# Reading a minibinder interface on a response regulator

The target was a response regulator, or possibly one domain of it: MSAAQIHTIAIVDDDQGIREALDDLVKSCGYESRLFASAEEYLAYEAQSDIDCMLVDVKMPGLSGIELQAELNKQTAHPPMIFMTSFEDDRTRNAAMEGGAFAFLGKPVDVTKLLDHLEHALRS

The starting design was an 85-residue helical minibinder: DPLEREIERAKIALRFFRRMPERVHEYSEEALELALAFAARLIRKWRARVRRAGDEELRRLDREILAALEEYREKIRELLRERAR

Predicted complex (target, then binder):
Amino acid sequence: MSAAQIHTIAIVDDDQGIREALDDLVKSCGYESRLFASAEEYLAYEAQSDIDCMLVDVKMPGLSGIELQAELNKQTAHPPMIFMTSFEDDRTRNAAMEGGAFAFLGKPVDVTKLLDHLEHALRS
Amino acid sequence: DPLEREIERAKIALRFFRRMPERVHEYSEEALELALAFAARLIRKWRARVRRAGDEELRRLDREILAALEEYREKIRELLRERAR
């Protein structure tokens, strides 16, 4: 594979099967990934600066994806966040977008749209 | 040697894809739907790779990878059907 910069995608979702499926997907596109089972696990990760984009589930035990966004917004900078949710309503979507989310996707995830958003987020 | 490296990568990929059906038996319906979309995407890619492969050994490996991906898709479909009952 060519020696271009390899982007690292954080995948934050409490469902092991979803983490594995997304890991397979992003790696098939030439990305690297780091998997997190919770928002708290991501917040404790010391090398957050190595993450170029985040795929985040909204509804998780403990801190939600929206609450994770709020915590990260307290920092000087954080990577763009793409949200995924089974619970798609206007209030949740608006909260994510007002918090600066790059994109907000309902489940079941349209893989073509997800990959388009990911590519665009990494260009910005 | 670039061709030898490509053949070795294909052999590694084949082994990986052949083991994928073992991973999905405990997936949620949501995870299975995502895996199904992934499989469909890779099947399209590998069909194109088989058509364009110039080297005979690489083409053979790409056909085996395609077959493994099709088995993976069928396993996912089977699991989804079982849960719809």

The site combined nonpolar target residues (I18, A21, L22, L25, V109, V111, L115) with acidic ones (D15, E20, D24) and the lysines K27 and K107. The binder laid its second helix across this largely helical surface, while its first helix and the connecting loop met the acidic residues. All structures and outcomes described here were computed, and none was measured.

## Trial 1

The first replacement was M to L at position 20, where the binder's first helix grazed target D24. The variant was predicted to bind better and was kept. Leucine also only grazed D24, so the contacts did not explain the gain.

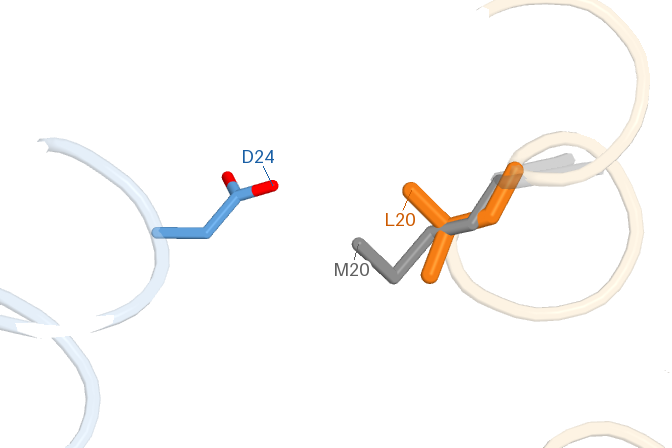
M to L at position 20 near target D24, with the old side chain gray, the new one orange and the target blue. Here and below, any dashes link polar atoms that lie close in one sampled model; a bond that most other predictions lack is treated as absent in the text.

## Trial 2

Three replacements came together: D to S at position 1, R to K at 23 and R to Y at 41. Binder D1 had no lasting contact, R23 formed salt bridges with target E20 and D24, and R41, in the second helix, rested against target L115. The modelled interface improved, and all three were carried forward.

Binder S1 stayed free, K23 bridged only to target D24, and Y41 covered target V111 and L115. Binder L20 also settled against target D24, while binder E30 hydrogen-bonded to target S86 and approached the like-charged D15. An aromatic ring plausibly suited the nonpolar patch, but no replacement was isolated.

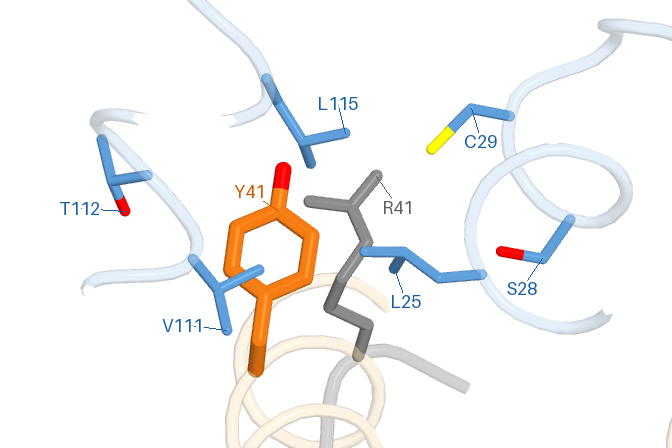
R to Y at position 41, near target L25, V111 and L115.

## Trial 3

This trial combined K to H at position 23 with E to L at 30. Binder K23 had paired with target D24; E30, in the second helix, had touched target I18 and bonded to S86 and K107. Predicted binding fell far below that of the best design so far, and the pair was dropped.

Histidine merely brushed target E20, leucine brushed I18 and K107, and binder Y27 lost its hydrogen bond to target E20. Losing these polar interactions together probably contributed.

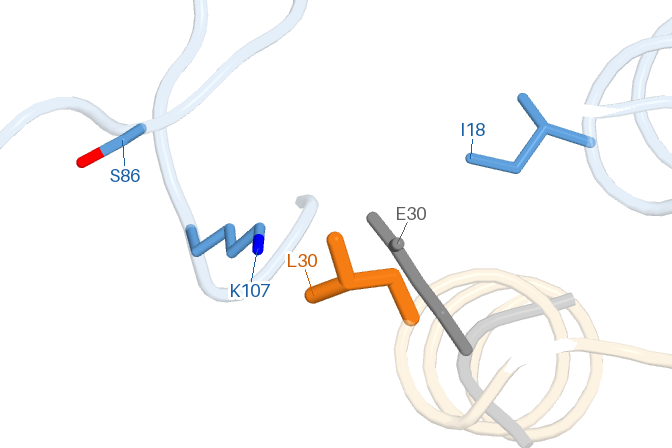
E to L at position 30, near target I18, S86 and K107.

## Trial 4

Next came Y to E at position 27, a binder loop residue that lay against target G17 and E20 and hydrogen-bonded to the latter. This was predicted to impair binding severely and was discarded. Glutamate still reached G17, but brought negative charge near target D15 and E20. Repulsion likely compounded the loss of the ring and its hydrogen bond.

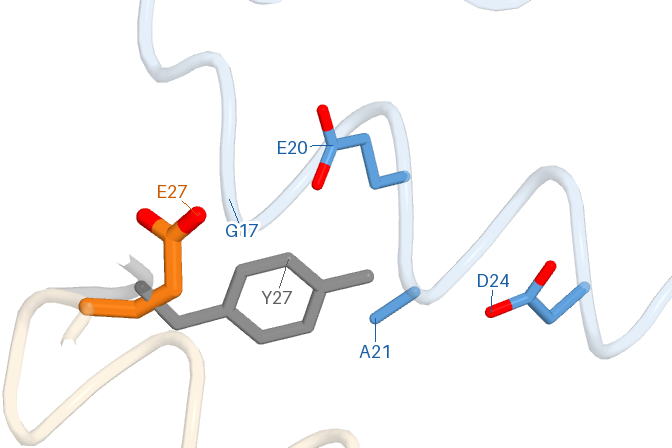
Y to E at position 27, near target G17, E20, A21 and D24.

## Trial 5

The replacement E to G at position 22 altered a first-helix residue with no persistent target contact. It was computed to be favorable and was retained. Glycine made no such contact either. Removing negative charge may have helped beside an acidic surface, but the contacts offered no explanation.

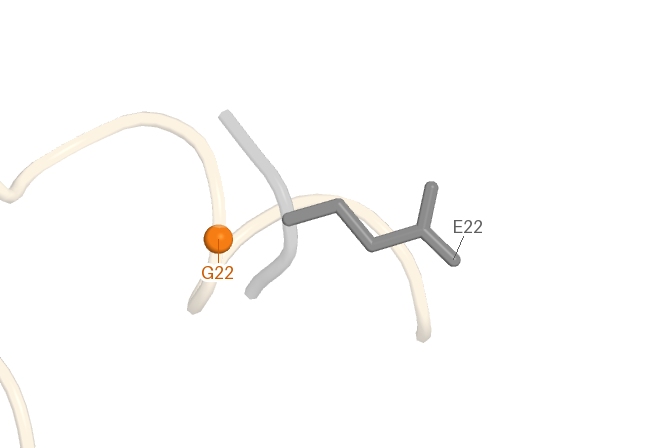
E to G at position 22, with no target residue near enough to draw.

## Trial 6

The replacements were Y to M at position 27, E to L at 30 and E to R at 33. Binder Y27 had engaged target G17 and E20, E30 had met target I18, S86 and K107, and E33 had no regular partner. The variant was predicted to bind far worse and was set aside.

It could not be placed reliably on the target. Loss of the tyrosine was a plausible cause, given trial 4, though the effects could not be separated.

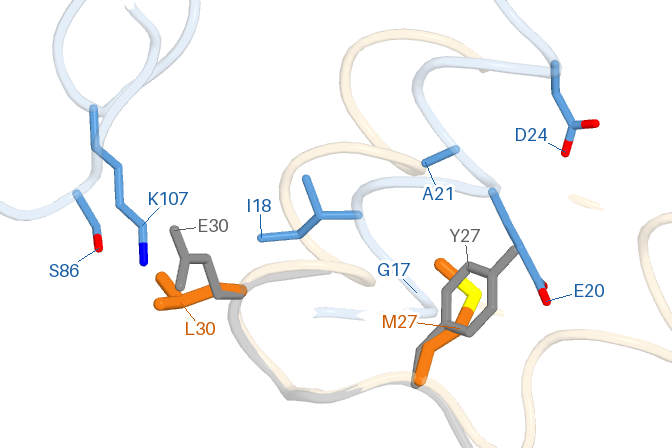
E to L at position 30 and Y to M at 27, overlaid on the earlier design near target G17, I18, E20 and K107.

## Trial 7

A to E at position 40 changed a second-helix residue that made no consistent contact. Predicted binding stayed about the same, so alanine remained. Glutamate likewise found no partner, suggesting that this position lay outside the interface.

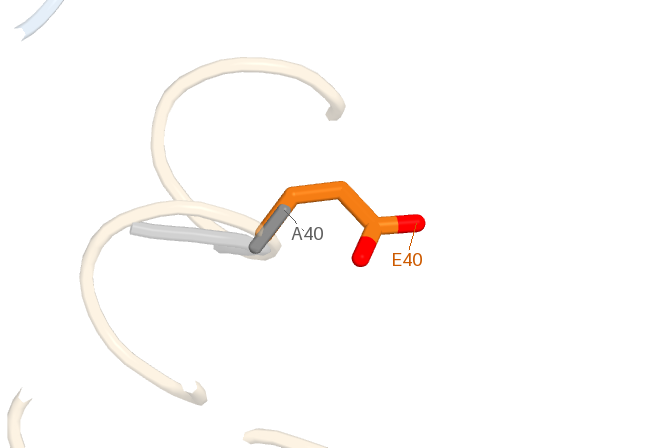
A to E at position 40, with no target residue within drawing range.

## Trial 8

Here E to Y at position 30 was tried alone. The glutamate had sat near target D15, touched I18 and K107, and hydrogen-bonded to S86. The modelled interface deteriorated sharply, and glutamate stayed.

Tyrosine still touched I18 and K107 but lacked the hydrogen bond, while binder F16 gained contact with target K27. The ring may have been too bulky here, although the contacts alone did not establish that.

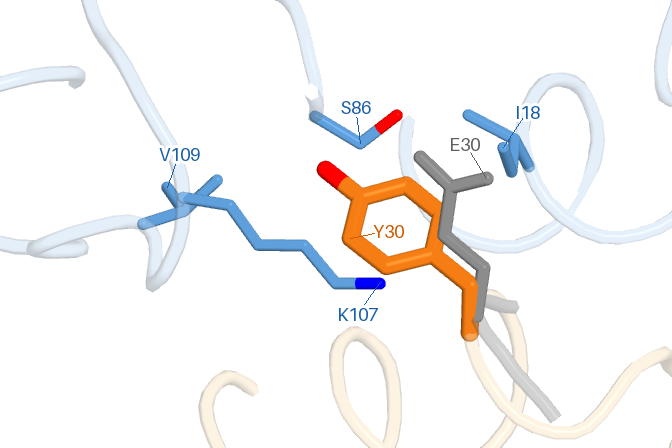
E to Y at position 30, near target I18, S86, K107 and V109.

## Trial 9

This variant carried Y to E at position 27, E to R at 33 and F to E at 38. Binder Y27 had met target G17 and E20, E33 had been free, and F38, in the second helix, had nestled among target A21, L22, L25, V111 and L114. The combination was computed to be highly unfavorable and was dropped.

No dependable binding arrangement emerged. Placing a carboxylate against nonpolar residues probably added to the penalty already seen at position 27.

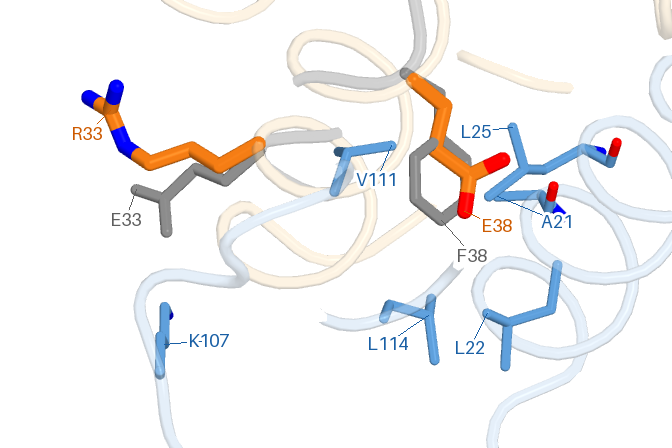
F to E at position 38 and E to R at 33, overlaid on the earlier design near target L22, L25, K107 and V111.

## Trial 10

Y to H at position 27 exchanged the ring lying against target G17 and E20 for a smaller one. It was predicted to diminish binding greatly, so tyrosine stayed. Histidine touched both residues but made no hydrogen bond to E20. Together with trial 4, this suggested that tyrosine's reach and hydroxyl group mattered.

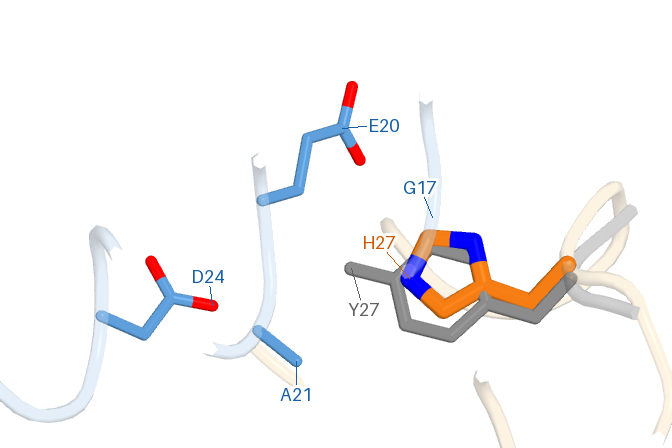
Y to H at position 27, near target G17, E20, A21 and D24.

## Trial 11

F to Y at position 17 was paired with L to M at 42. Binder F17 had leaned on target S28, which binder L42 only skimmed. The pair was predicted to boost binding and joined the best design so far.

The new residues made much the same contacts, and binder F38 gained contact with target S28. A subtle repacking might explain the gain, which could not be assigned to either replacement.

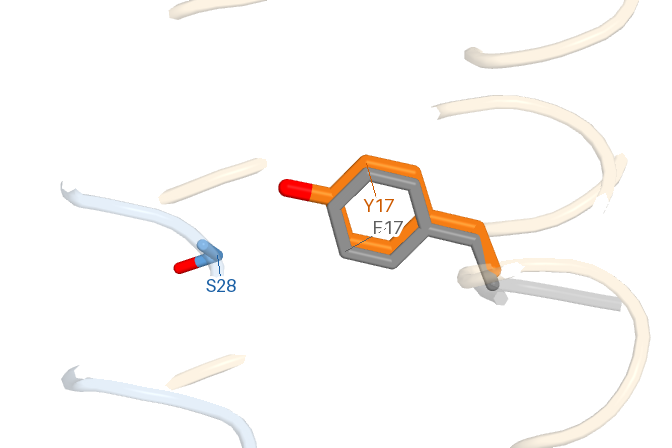
F to Y at position 17, near target S28.

## Trial 12

The replacement L to W at position 34 enlarged a second-helix residue surrounded by target I18, A21, L22 and V109. The design was predicted to bind much worse and was discarded. Its placement on the target became uncertain, probably because tryptophan could not fit the space that leucine filled.

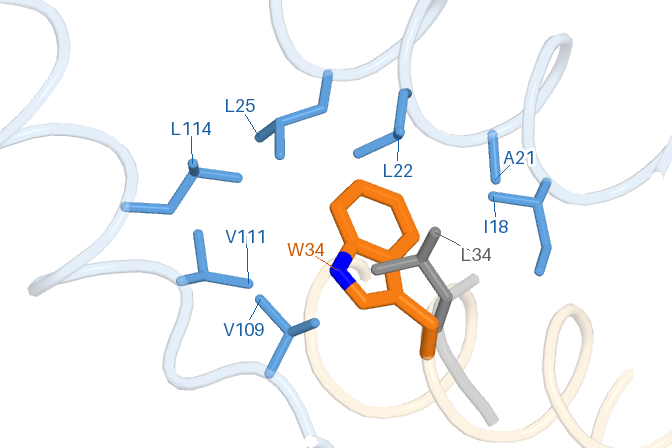
L to W at position 34, overlaid on the earlier design near target I18, A21, L22 and V109.

## Trial 13

This trial joined E to L at position 30, F to E at 38 and R to M at 83. Binder E30 had touched target I18 and paired with K107, F38 had covered target D24, L25 and S28, and R83, in the third helix, had no stable partner. The modelled interface deteriorated greatly, and none was kept.

The binder sat differently, with its E38 against target K107 and P108 and the other new residues unengaged. Exchanging a nonpolar anchor for a charge may have displaced it.

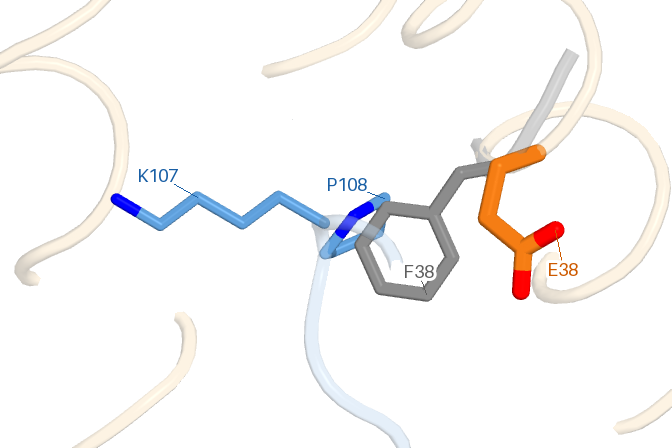
F to E at position 38, with the binders overlaid near target K107 and P108.

## Trial 14

L to N at position 20 accompanied F to P at 38. Both old residues had touched target D24, and the phenylalanine also met L25 and S28. These replacements were predicted to impair binding heavily and were dropped.

The binder shifted, and neither new residue held a contact. Binder Y17, K23 and L34 lost target S28, D24 and A21, respectively. Proline removed the ring and may have distorted the helix, though asparagine could also have contributed.

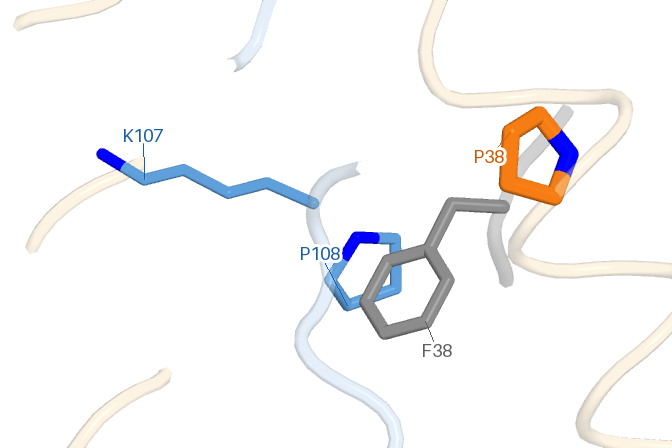
F to P at position 38, with the binders overlaid near target K107 and P108.

## Trial 15

E to A at position 30 shortened the side chain that touched target I18, paired with K107 and lay near D15. Predicted binding was essentially unchanged, and glutamate was retained.

Alanine only grazed I18, so the salt bridge appeared dispensable, perhaps because repulsion from D15 offset it. This also made bulk a likelier explanation for trial 8 than lost polar bonds.

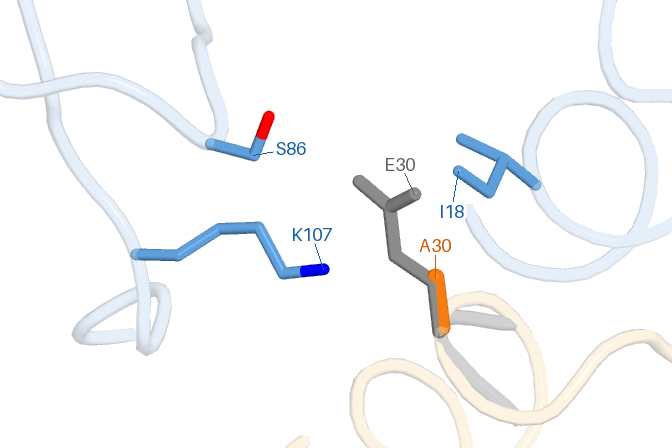
E to A at position 30, near target I18, S86 and K107.

## Trial 16

Y to W at position 41 enlarged the ring resting on target V111 and L115. The change was computed to be unfavorable and was not adopted. Tryptophan kept both contacts and added target L25 and C29. Broader contact did not explain the decline; the larger ring may have fitted awkwardly.

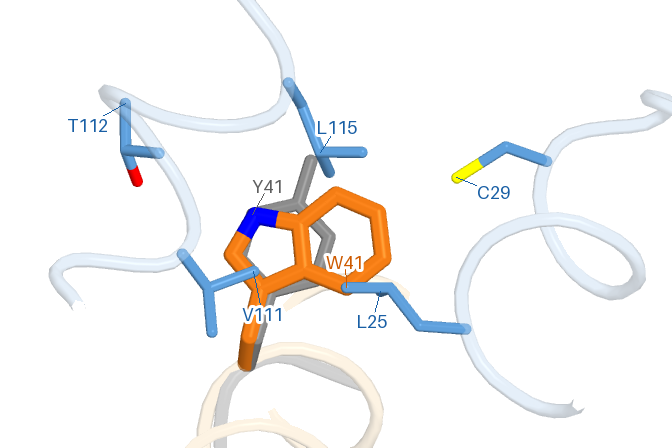
Y to W at position 41, near target L25, C29, V111 and L115.

## Trial 17

A to Y at position 35 came with M to Q at 42. The old second-helix residues had lightly touched target A21 and S28, respectively. The variant was predicted to bind worse and was set aside.

Tyrosine pressed against target A21 and hydrogen-bonded to D24 and the backbone of E20 and A21, while glutamine bonded to target S28. However, binder Y17 lost target S28, and binder L20 and K23 lost target D24. The new bonds apparently came at the expense of the first helix.

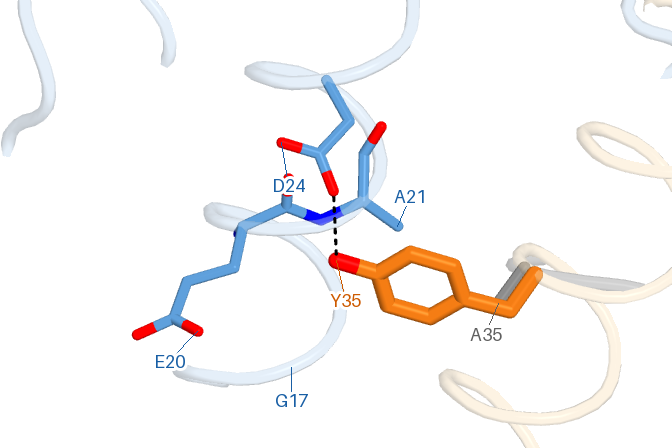
A to Y at position 35, near target G17, E20, A21 and D24.

## Trial 18

The replacements were F to Y at position 16, A to V at 31 and Y to V at 41. Binder F16 had touched target D24 and K27, A31 had sat against target G17 and I18, and Y41 had covered target V111 and L115. Together they were predicted to diminish binding sharply and were discarded.

No trustworthy placement was found. Valine might have crowded position 31 and underfilled position 41, but neither idea was tested alone.

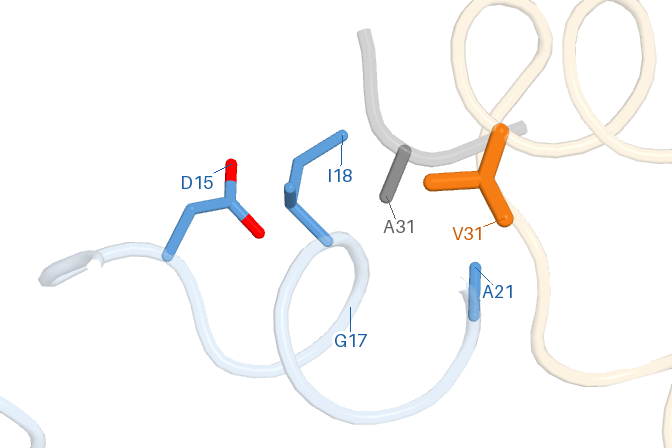
A to V at position 31, overlaid on the earlier design near target D15, G17, I18 and A21.

## The resulting design

The overall best design came from trial 11: SPLEREIERAKIALRFYRRLPGKVHEYSEEALELALAFAAYMIRKWRARVRRAGDEELRRLDREILAALEEYREKIRELLRERAR

It carried the new residues S1, Y17, L20, G22, K23, Y41 and M42. It was predicted to bind far better than the starting design, with a confidently modelled interface.

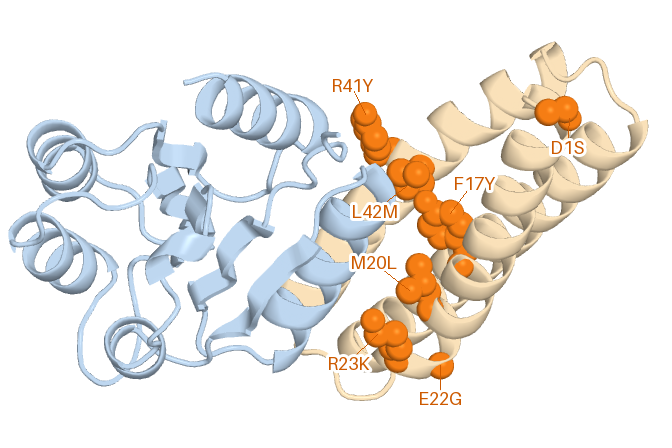
The whole final complex, with the target pale blue, the binder pale orange and side chains that differ from the start as orange spheres.

## What this target wants from a binder

The predictions favored a closely fitted, largely nonpolar face on the binder's second helix: a small alanine at 31 against target G17 and I18, leucine at 34 among target I18, A21, L22 and V109, phenylalanine at 38 over target L25, and tyrosine at 41 on target V111 and L115. Evidence at 31 and 38 came only from combined replacements.

Along the acidic edge, they favored tyrosine at binder position 27, hydrogen-bonded to target E20. The best design also joined binder S28 to target D15 and binder K23 to target D24, with binder F16, Y17 and L20 covering the target's D24, K27 and S28. Binder position 30 accepted glutamate or alanine.

The predictions disfavored tryptophan at binder positions 34 and 41, tyrosine at 30, and glutamate or histidine at 27. Combinations that put charge or proline at 38, or traded first-helix contacts for new hydrogen bonds, were also predicted to bind worse.